# Reading a minibinder interface on a CheY-like receiver domain

A methionine projects from a helix in the middle of this site, offering a flexible, greasy side chain for a binder to close around. The target is a Flavobacteriaceae response regulator with a CheY-like receiver domain and a winged-helix DNA-binding domain, represented here by the receiver domain.

Target sequence: MNKILIVEDDHNLGIMIEEMLGFSGYNVMLSRKPLNTNEDIIKHDIKLVLLDKLIYGVDGTDVCAKIRKTAATSKTPVLMMSALSNARENCMKAGASDFISKPFDMADLIAKIEQLLPK

Starting minibinder, 63 residues: MSAKEKVAAELKEAIKAKHRHGQGAFNPKEMLEKMKRLERKYGYPLTGEELRAVVGQAYEEVK

That methionine is the target's Met16, and the binder surrounds it with Phe26 from a loop, Met31 and Leu32 from helix 2, and Val55 from helix 3. The site also includes the target's acidic Glu18 and Glu19 and its loop around Pro103.

All structures and binding effects here are computed, and it would take experiments to confirm them. Every mutation is in the binder, and each variant is built on and compared with the baseline, meaning the best design so far.

## 1. Leucine 32 to asparagine

Leu32, in helix 2, rests against the target's Asn12, Leu13 and Met16. In the mutant, predicted binding is greatly diminished. No reliable bound structure emerges, but the likely cost is putting a polar amide against nonpolar side chains.

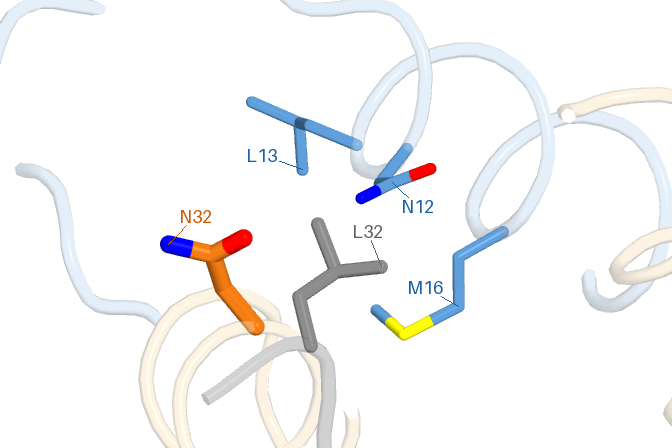
Leucine 32 to asparagine, with the old side chain in gray, the new one in orange, and target Asn12, Leu13 and Met16 in blue. Throughout, dashed lines are the polar contacts of just the one model drawn; a bond that most other predictions lack is treated as absent in the text.

## 2. Leucine 51 to arginine

Leu51, in helix 3, touches the target's Asn12 and Ile15. Arginine here makes for a far worse predicted binder, with no dependable placement on the target. A long, charged side chain is probably a poor cover for Ile15.

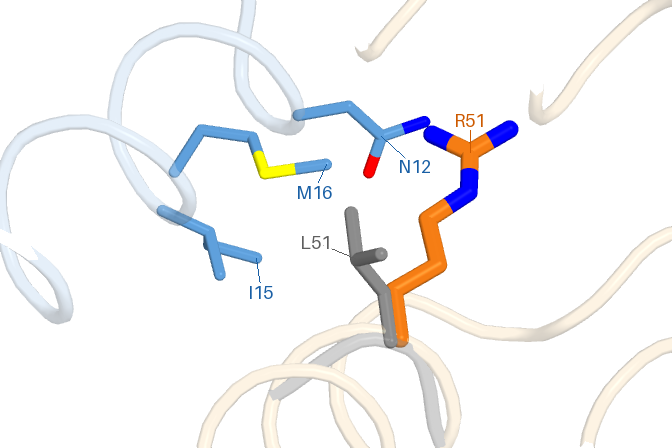
Leucine 51 to arginine, overlaid on the baseline pose beside target Asn12, Ile15 and Met16.

## 3. Leucine 32 to phenylalanine, leucine 51 to isoleucine

These leucines together cover the target's Asn12, Leu13, Ile15 and Met16. The variant is expected to bind much less tightly than the baseline, and its position is uncertain. Both replacements are hydrophobic, which suggests a problem of shape, though either could be responsible.

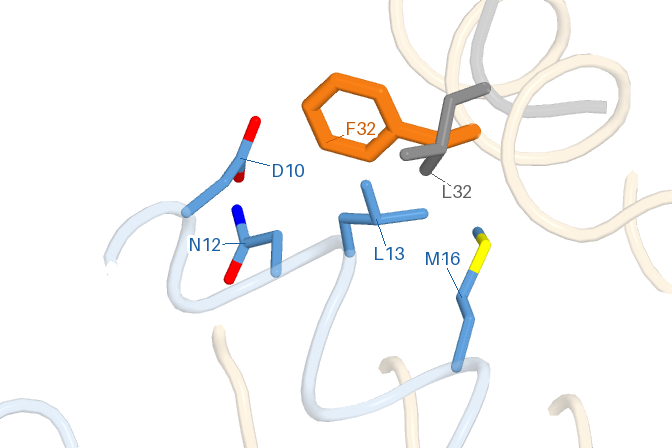
Leucine 32 to phenylalanine near target Asp10, Asn12, Leu13 and Met16.

## 4. Phenylalanine 26 to tyrosine, asparagine 27 to isoleucine

In the binder's loop, Phe26 nestles among target Met16, Met20 and Met106, and shares a backbone hydrogen bond with Met106. Its neighbor Asn27 grazes target Pro103, Phe104 and Asp105. According to the prediction, this variant binds far worse, with no trustworthy complex. A hydroxyl may be unwelcome among the methionines, or isoleucine may disturb the turn into helix 2.

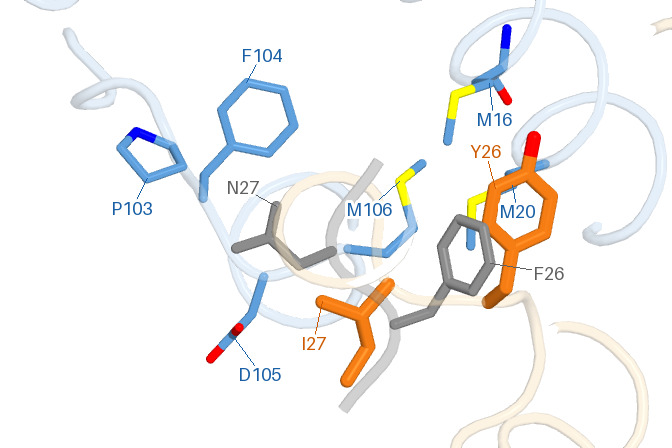
Phenylalanine 26 to tyrosine and asparagine 27 to isoleucine, with target Met16, Met20 and Pro103 through Met106.

## 5. Arginine 52 to asparagine

Arg52, in helix 3, lies against target Ile15 and Glu19 and forms salt bridges with Glu18 and Glu19. The mutant's computed binding is sharply diminished. There is no convincing structure to inspect, but short, neutral asparagine presumably gives up both reach and charge pairing.

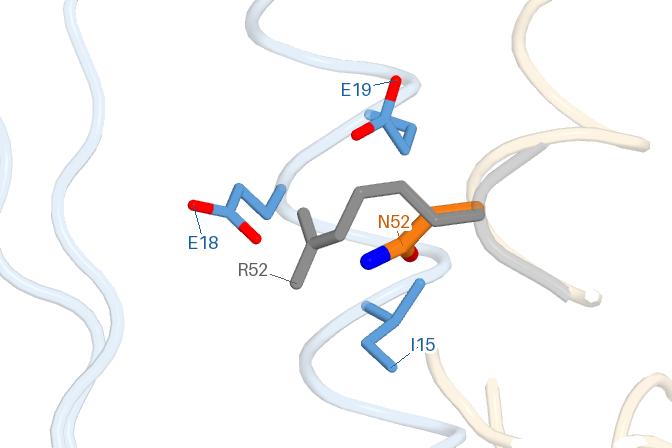
Arginine 52 to asparagine, overlaid on the baseline pose beside target Ile15, Glu18 and Glu19.

## 6. Proline 28 to isoleucine

Pro28 begins helix 2 and contacts target Ile17, Phe104 and Met106. Isoleucine makes for a worse modelled binder, without a settled pose. Although it keeps the position nonpolar, it may lack the compact shape and backbone restraint that suit proline to the start of a helix.

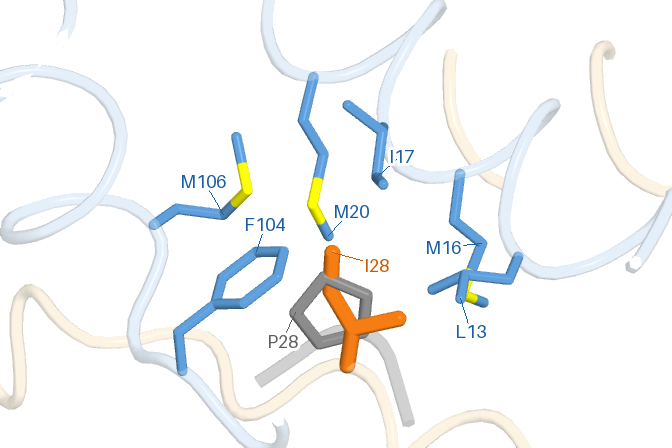
Proline 28 to isoleucine among target Leu13, Met16, Ile17, Met20, Phe104 and Met106.

## 7. Lysine 29 to phenylalanine

Lys29, in helix 2, touches only the target's Pro103. Taken alone, this mutation is predicted to tighten binding, and the variant becomes the baseline.

Phe29 keeps that contact and adds target Leu13, Lys102 and Phe104, so the ring probably helps by filling space between the target's helix and loop. The binder's Pro28 trades target Ile17 and Phe104 for Leu13, its Met35 reaches target Asn12, and its Lys63 leaves target Phe23.

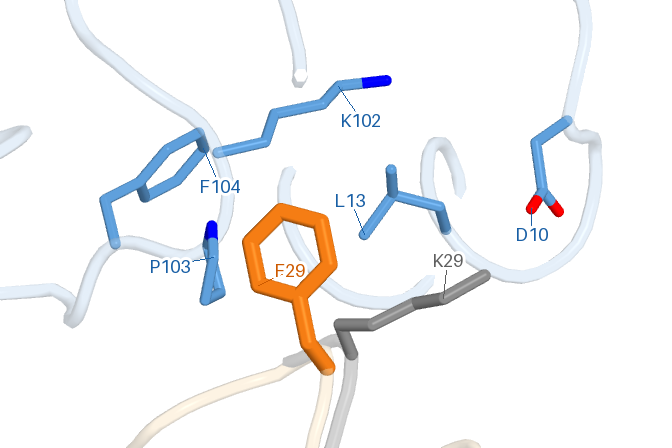
Lysine 29 to phenylalanine with target Asp10, Leu13, Lys102, Pro103 and Phe104.

## 8. Phenylalanine 29 to valine, arginine 52 to tyrosine

Phe29 spans target Leu13 and the Pro103 loop, while Arg52 pairs with the target's glutamates. The prediction has this variant binding far worse than the baseline, in no clear orientation. Reduced packing, lost salt bridges or both could explain it.

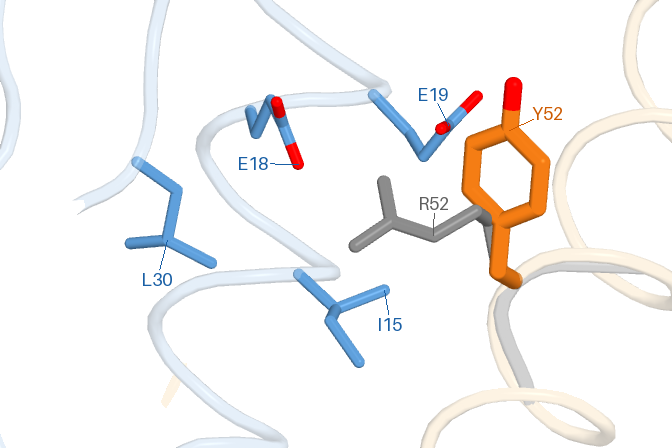
Arginine 52 to tyrosine, overlaid on the baseline pose beside target Ile15, Glu18, Glu19 and Leu30.

## 9. Proline 28 to aspartate, leucine 32 to valine

Pro28 now sits against target Leu13, Met16 and Met106, and Leu32 against target Asn12, Leu13 and Met16. In the double mutant, modelled binding is greatly diminished and the contacts cannot be read reliably. Aspartate may bury a charge, and valine may fall short of the surface that leucine reaches.

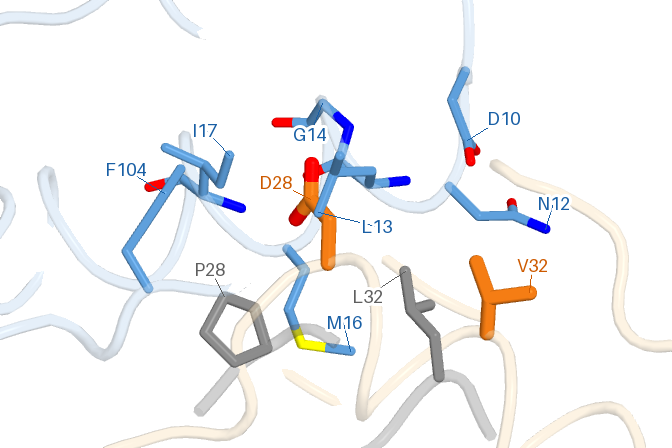
Proline 28 to aspartate and leucine 32 to valine, overlaid on the baseline pose near target Asn12, Leu13, Met16, Ile17 and Phe104.

## 10. Asparagine 27 to aspartate, methionine 35 to leucine

Asn27 skims the target's loop, and Met35, in helix 2, touches target Asn12. The pair makes for an essentially unchanged predicted binder and is not kept. Asp27 only brushes target Phe104 and Asp105, Leu35 hardly reaches target Asn12, and Phe26 loses target Met16. Both mutated positions seem peripheral.

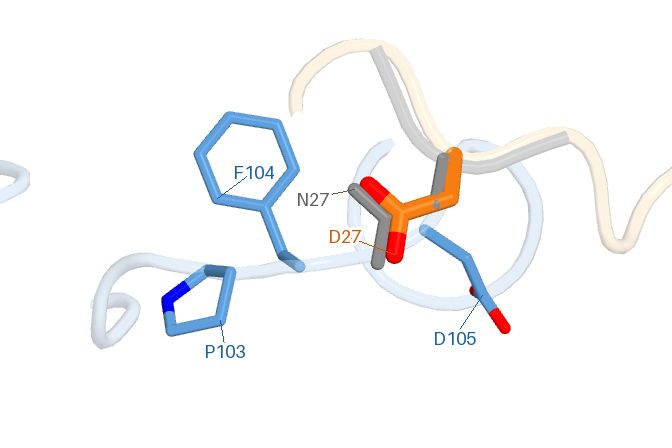
Asparagine 27 to aspartate beside target Pro103, Phe104 and Asp105.

## 11. Glutamine 23 to tyrosine

Gln23, in the binder's loop, makes glancing contact with target Phe23, Ser24 and Met106. The variant is expected to bind about as tightly as the baseline, which stays. Tyr23 finds no consistent partner, so its ring apparently adds little. The binder's His19 picks up target Met20 as its Tyr59 lets go.

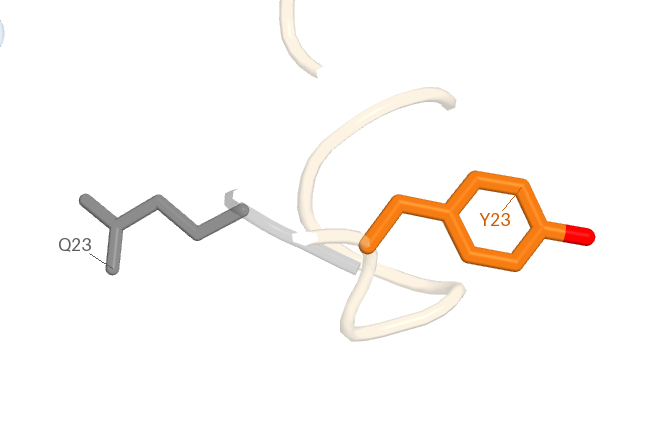
Glutamine 23 to tyrosine, with the old binder overlaid on the new pose and no target residue close enough to draw.

## 12. Proline 28 to glutamine

Pro28 faces the target's Leu13, Met16 and Met106. According to the prediction, the glutamine variant binds far worse, and it yields no credible complex. Together with the milder loss for isoleucine, this suggests that both proline's shape and its nonpolar character matter.

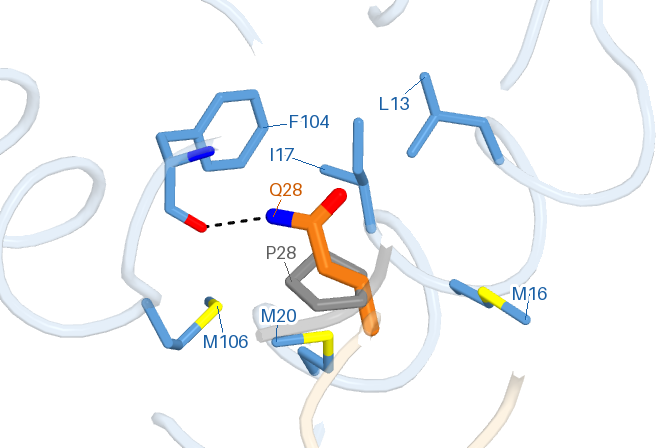
Proline 28 to glutamine among target Leu13, Met16, Ile17, Met20, Phe104 and Met106.

## 13. Methionine 35 to threonine

Met35 contacts the target's Asn12. In the mutant, computed binding is roughly preserved, and the baseline stands. Thr35 just grazes target Met16, which Phe26 no longer touches, while Pro28 gains target Ile17 and Met20 and His19 gains target Phe23. Again, position 35 looks tolerant.

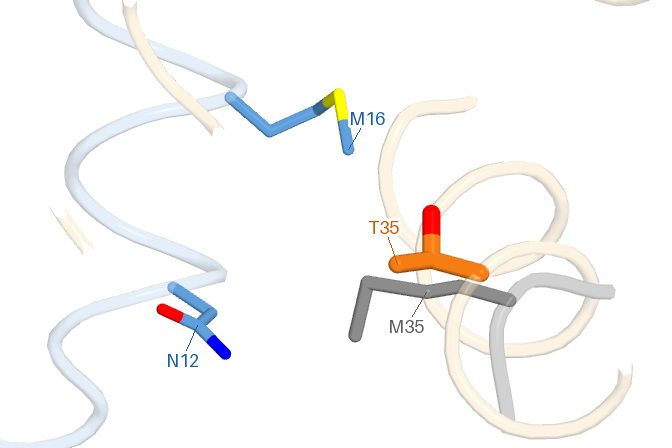
Methionine 35 to threonine beside target Asn12 and Met16.

## 14. Glutamine 23 to isoleucine, valine 55 to leucine

Gln23 lightly touches target Phe23, Ser24 and Met106, and Val55, in helix 3, meets target Met16 and Glu19. Together the mutations make for a far better predicted binder, and both carry forward.

Ile23 settles onto target Met20 and Phe23, while Leu55 keeps valine's partners, perhaps filling the space more fully. The binder's Gly24 gains a backbone hydrogen bond with target Met106, His19 reaches target Met20, and Pro28 regains target Ile17. Phe26 loses target Met16, and Tyr59 loses target Met20. Better hydrophobic coverage is a plausible reason for the gain, but neither mutation is tested alone.

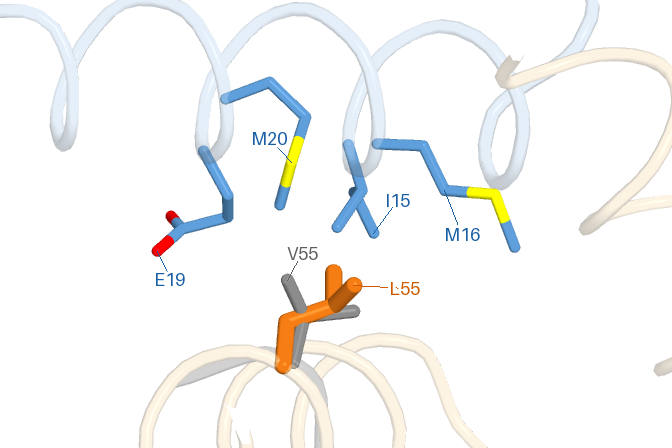
Valine 55 to leucine with target Ile15, Met16, Glu19 and Met20.

## 15. Histidine 19 to leucine, glycine 56 to arginine

His19, in helix 1, leans on target Met20, and Gly56, in helix 3, scarcely reaches target Phe23. This variant is expected to bind more tightly and becomes the baseline.

Leu19 stays on target Met20, and Arg56 lies along target Phe23 and Glu19, forming a salt bridge with the latter. Phe26 recovers target Met16, and Leu55 adds target Ile15. The benefit could come from the new charge pair, a greasier partner for Met20, or both.

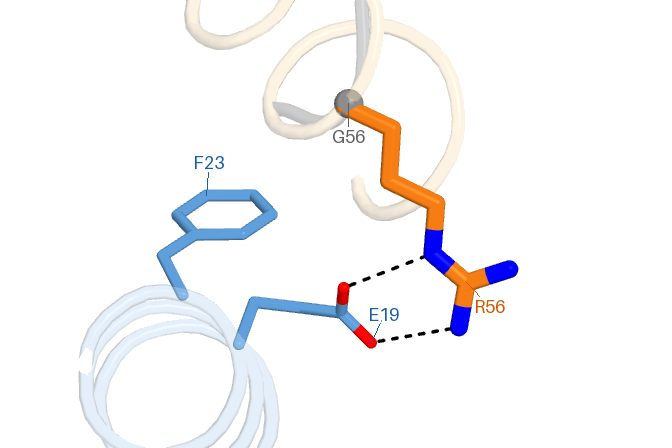
Glycine 56 to arginine beside target Glu19 and Phe23.

## 16. Phenylalanine 29 to valine, arginine 52 to valine

Phe29 covers target Leu13 and Lys102 through Phe104, and Arg52 engages target Ile15, Glu18 and Glu19. By the prediction, this variant binds much like the baseline, which is retained.

Val29 keeps the ring's partners except Phe104, and Val52 holds only Ile15. Arg56 also loses its packing against target Glu19. In possible compensation, the binder's Asn27 hydrogen bonds to the backbone of target Phe104, and Pro28 shifts onto that residue from target Leu13. The contacts do not fully explain why losing Arg52's salt bridges costs so little.

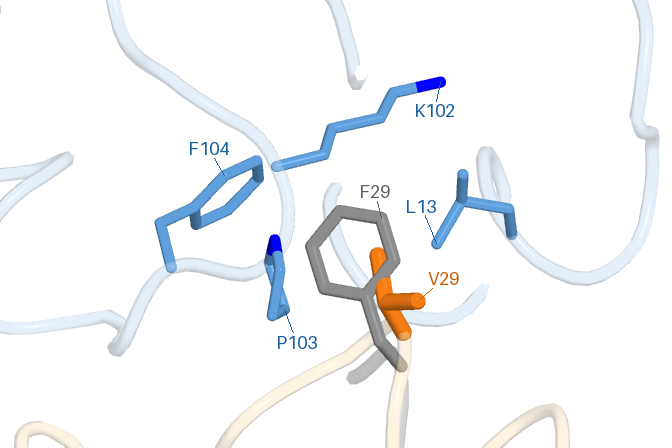
Phenylalanine 29 to valine with target Leu13, Lys102, Pro103 and Phe104.

## 17. Phenylalanine 29 to methionine, arginine 52 to tyrosine

Phe29 again starts against the target's Leu13 and Pro103 loop, and Arg52 against its Ile15 and glutamates. The mutant's predicted binding is about preserved, and neither mutation is kept.

Met29 touches target Leu13, Pro103 and Phe104. Tyr52 lies across target Ile15, Glu18 and Glu19 and hydrogen bonds to Glu18, while the surrounding contacts shift as in variant 16. Val29 and Tyr52, costly together in variant 8, are thus each tolerated in other pairings, perhaps because the interface now has more support elsewhere.

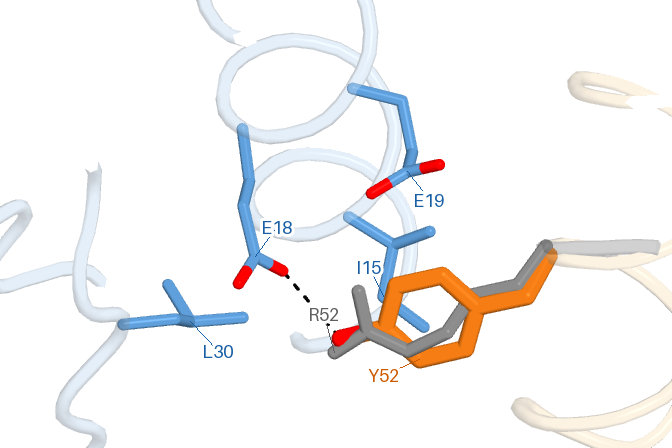
Arginine 52 to tyrosine with target Ile15, Glu18, Glu19 and Leu30.

## What this target wants from a binder

The best design overall is variant 15, predicted to bind far better than the start. It carries histidine 19 to leucine, glutamine 23 to isoleucine, lysine 29 to phenylalanine, valine 55 to leucine and glycine 56 to arginine.

Final sequence: MSAKEKVAAELKEAIKAKLRHGIGAFNPFEMLEKMKRLERKYGYPLTGEELRAVLRQAYEEVK

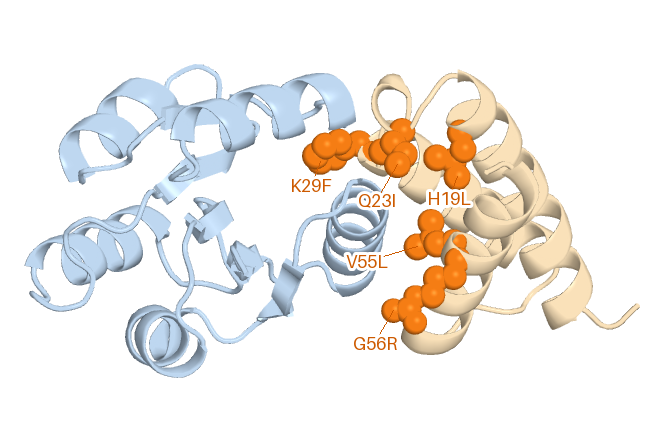
The final complex, with the target in pale blue, the binder in pale orange, and side chains that differ from the start as orange spheres.

The predictions favor a closely fitted nonpolar face over the target's Leu13, Ile15, Met16, Met20 and Met106. On the binder, that means keeping Phe26, Pro28, Leu32 and Leu51, although Phe26 is only changed as part of a pair. Position 29 does well with a hydrophobic side chain reaching the target's Leu13 and Pro103. Ile23 with Leu55, and Leu19 with Arg56, are favored as pairs that build up contact around the target's Glu19, Met20 and Phe23.

Arginines at binder positions 52 and 56 complement the target's glutamates, with Arg52 appearing important in the starting interface and replaceable in the fuller one. Binder positions 27 and 35 allow some variation. The predictions argue against polar or charged side chains at 28, 32 and 51, and against assuming that any hydrophobic residue will fit there.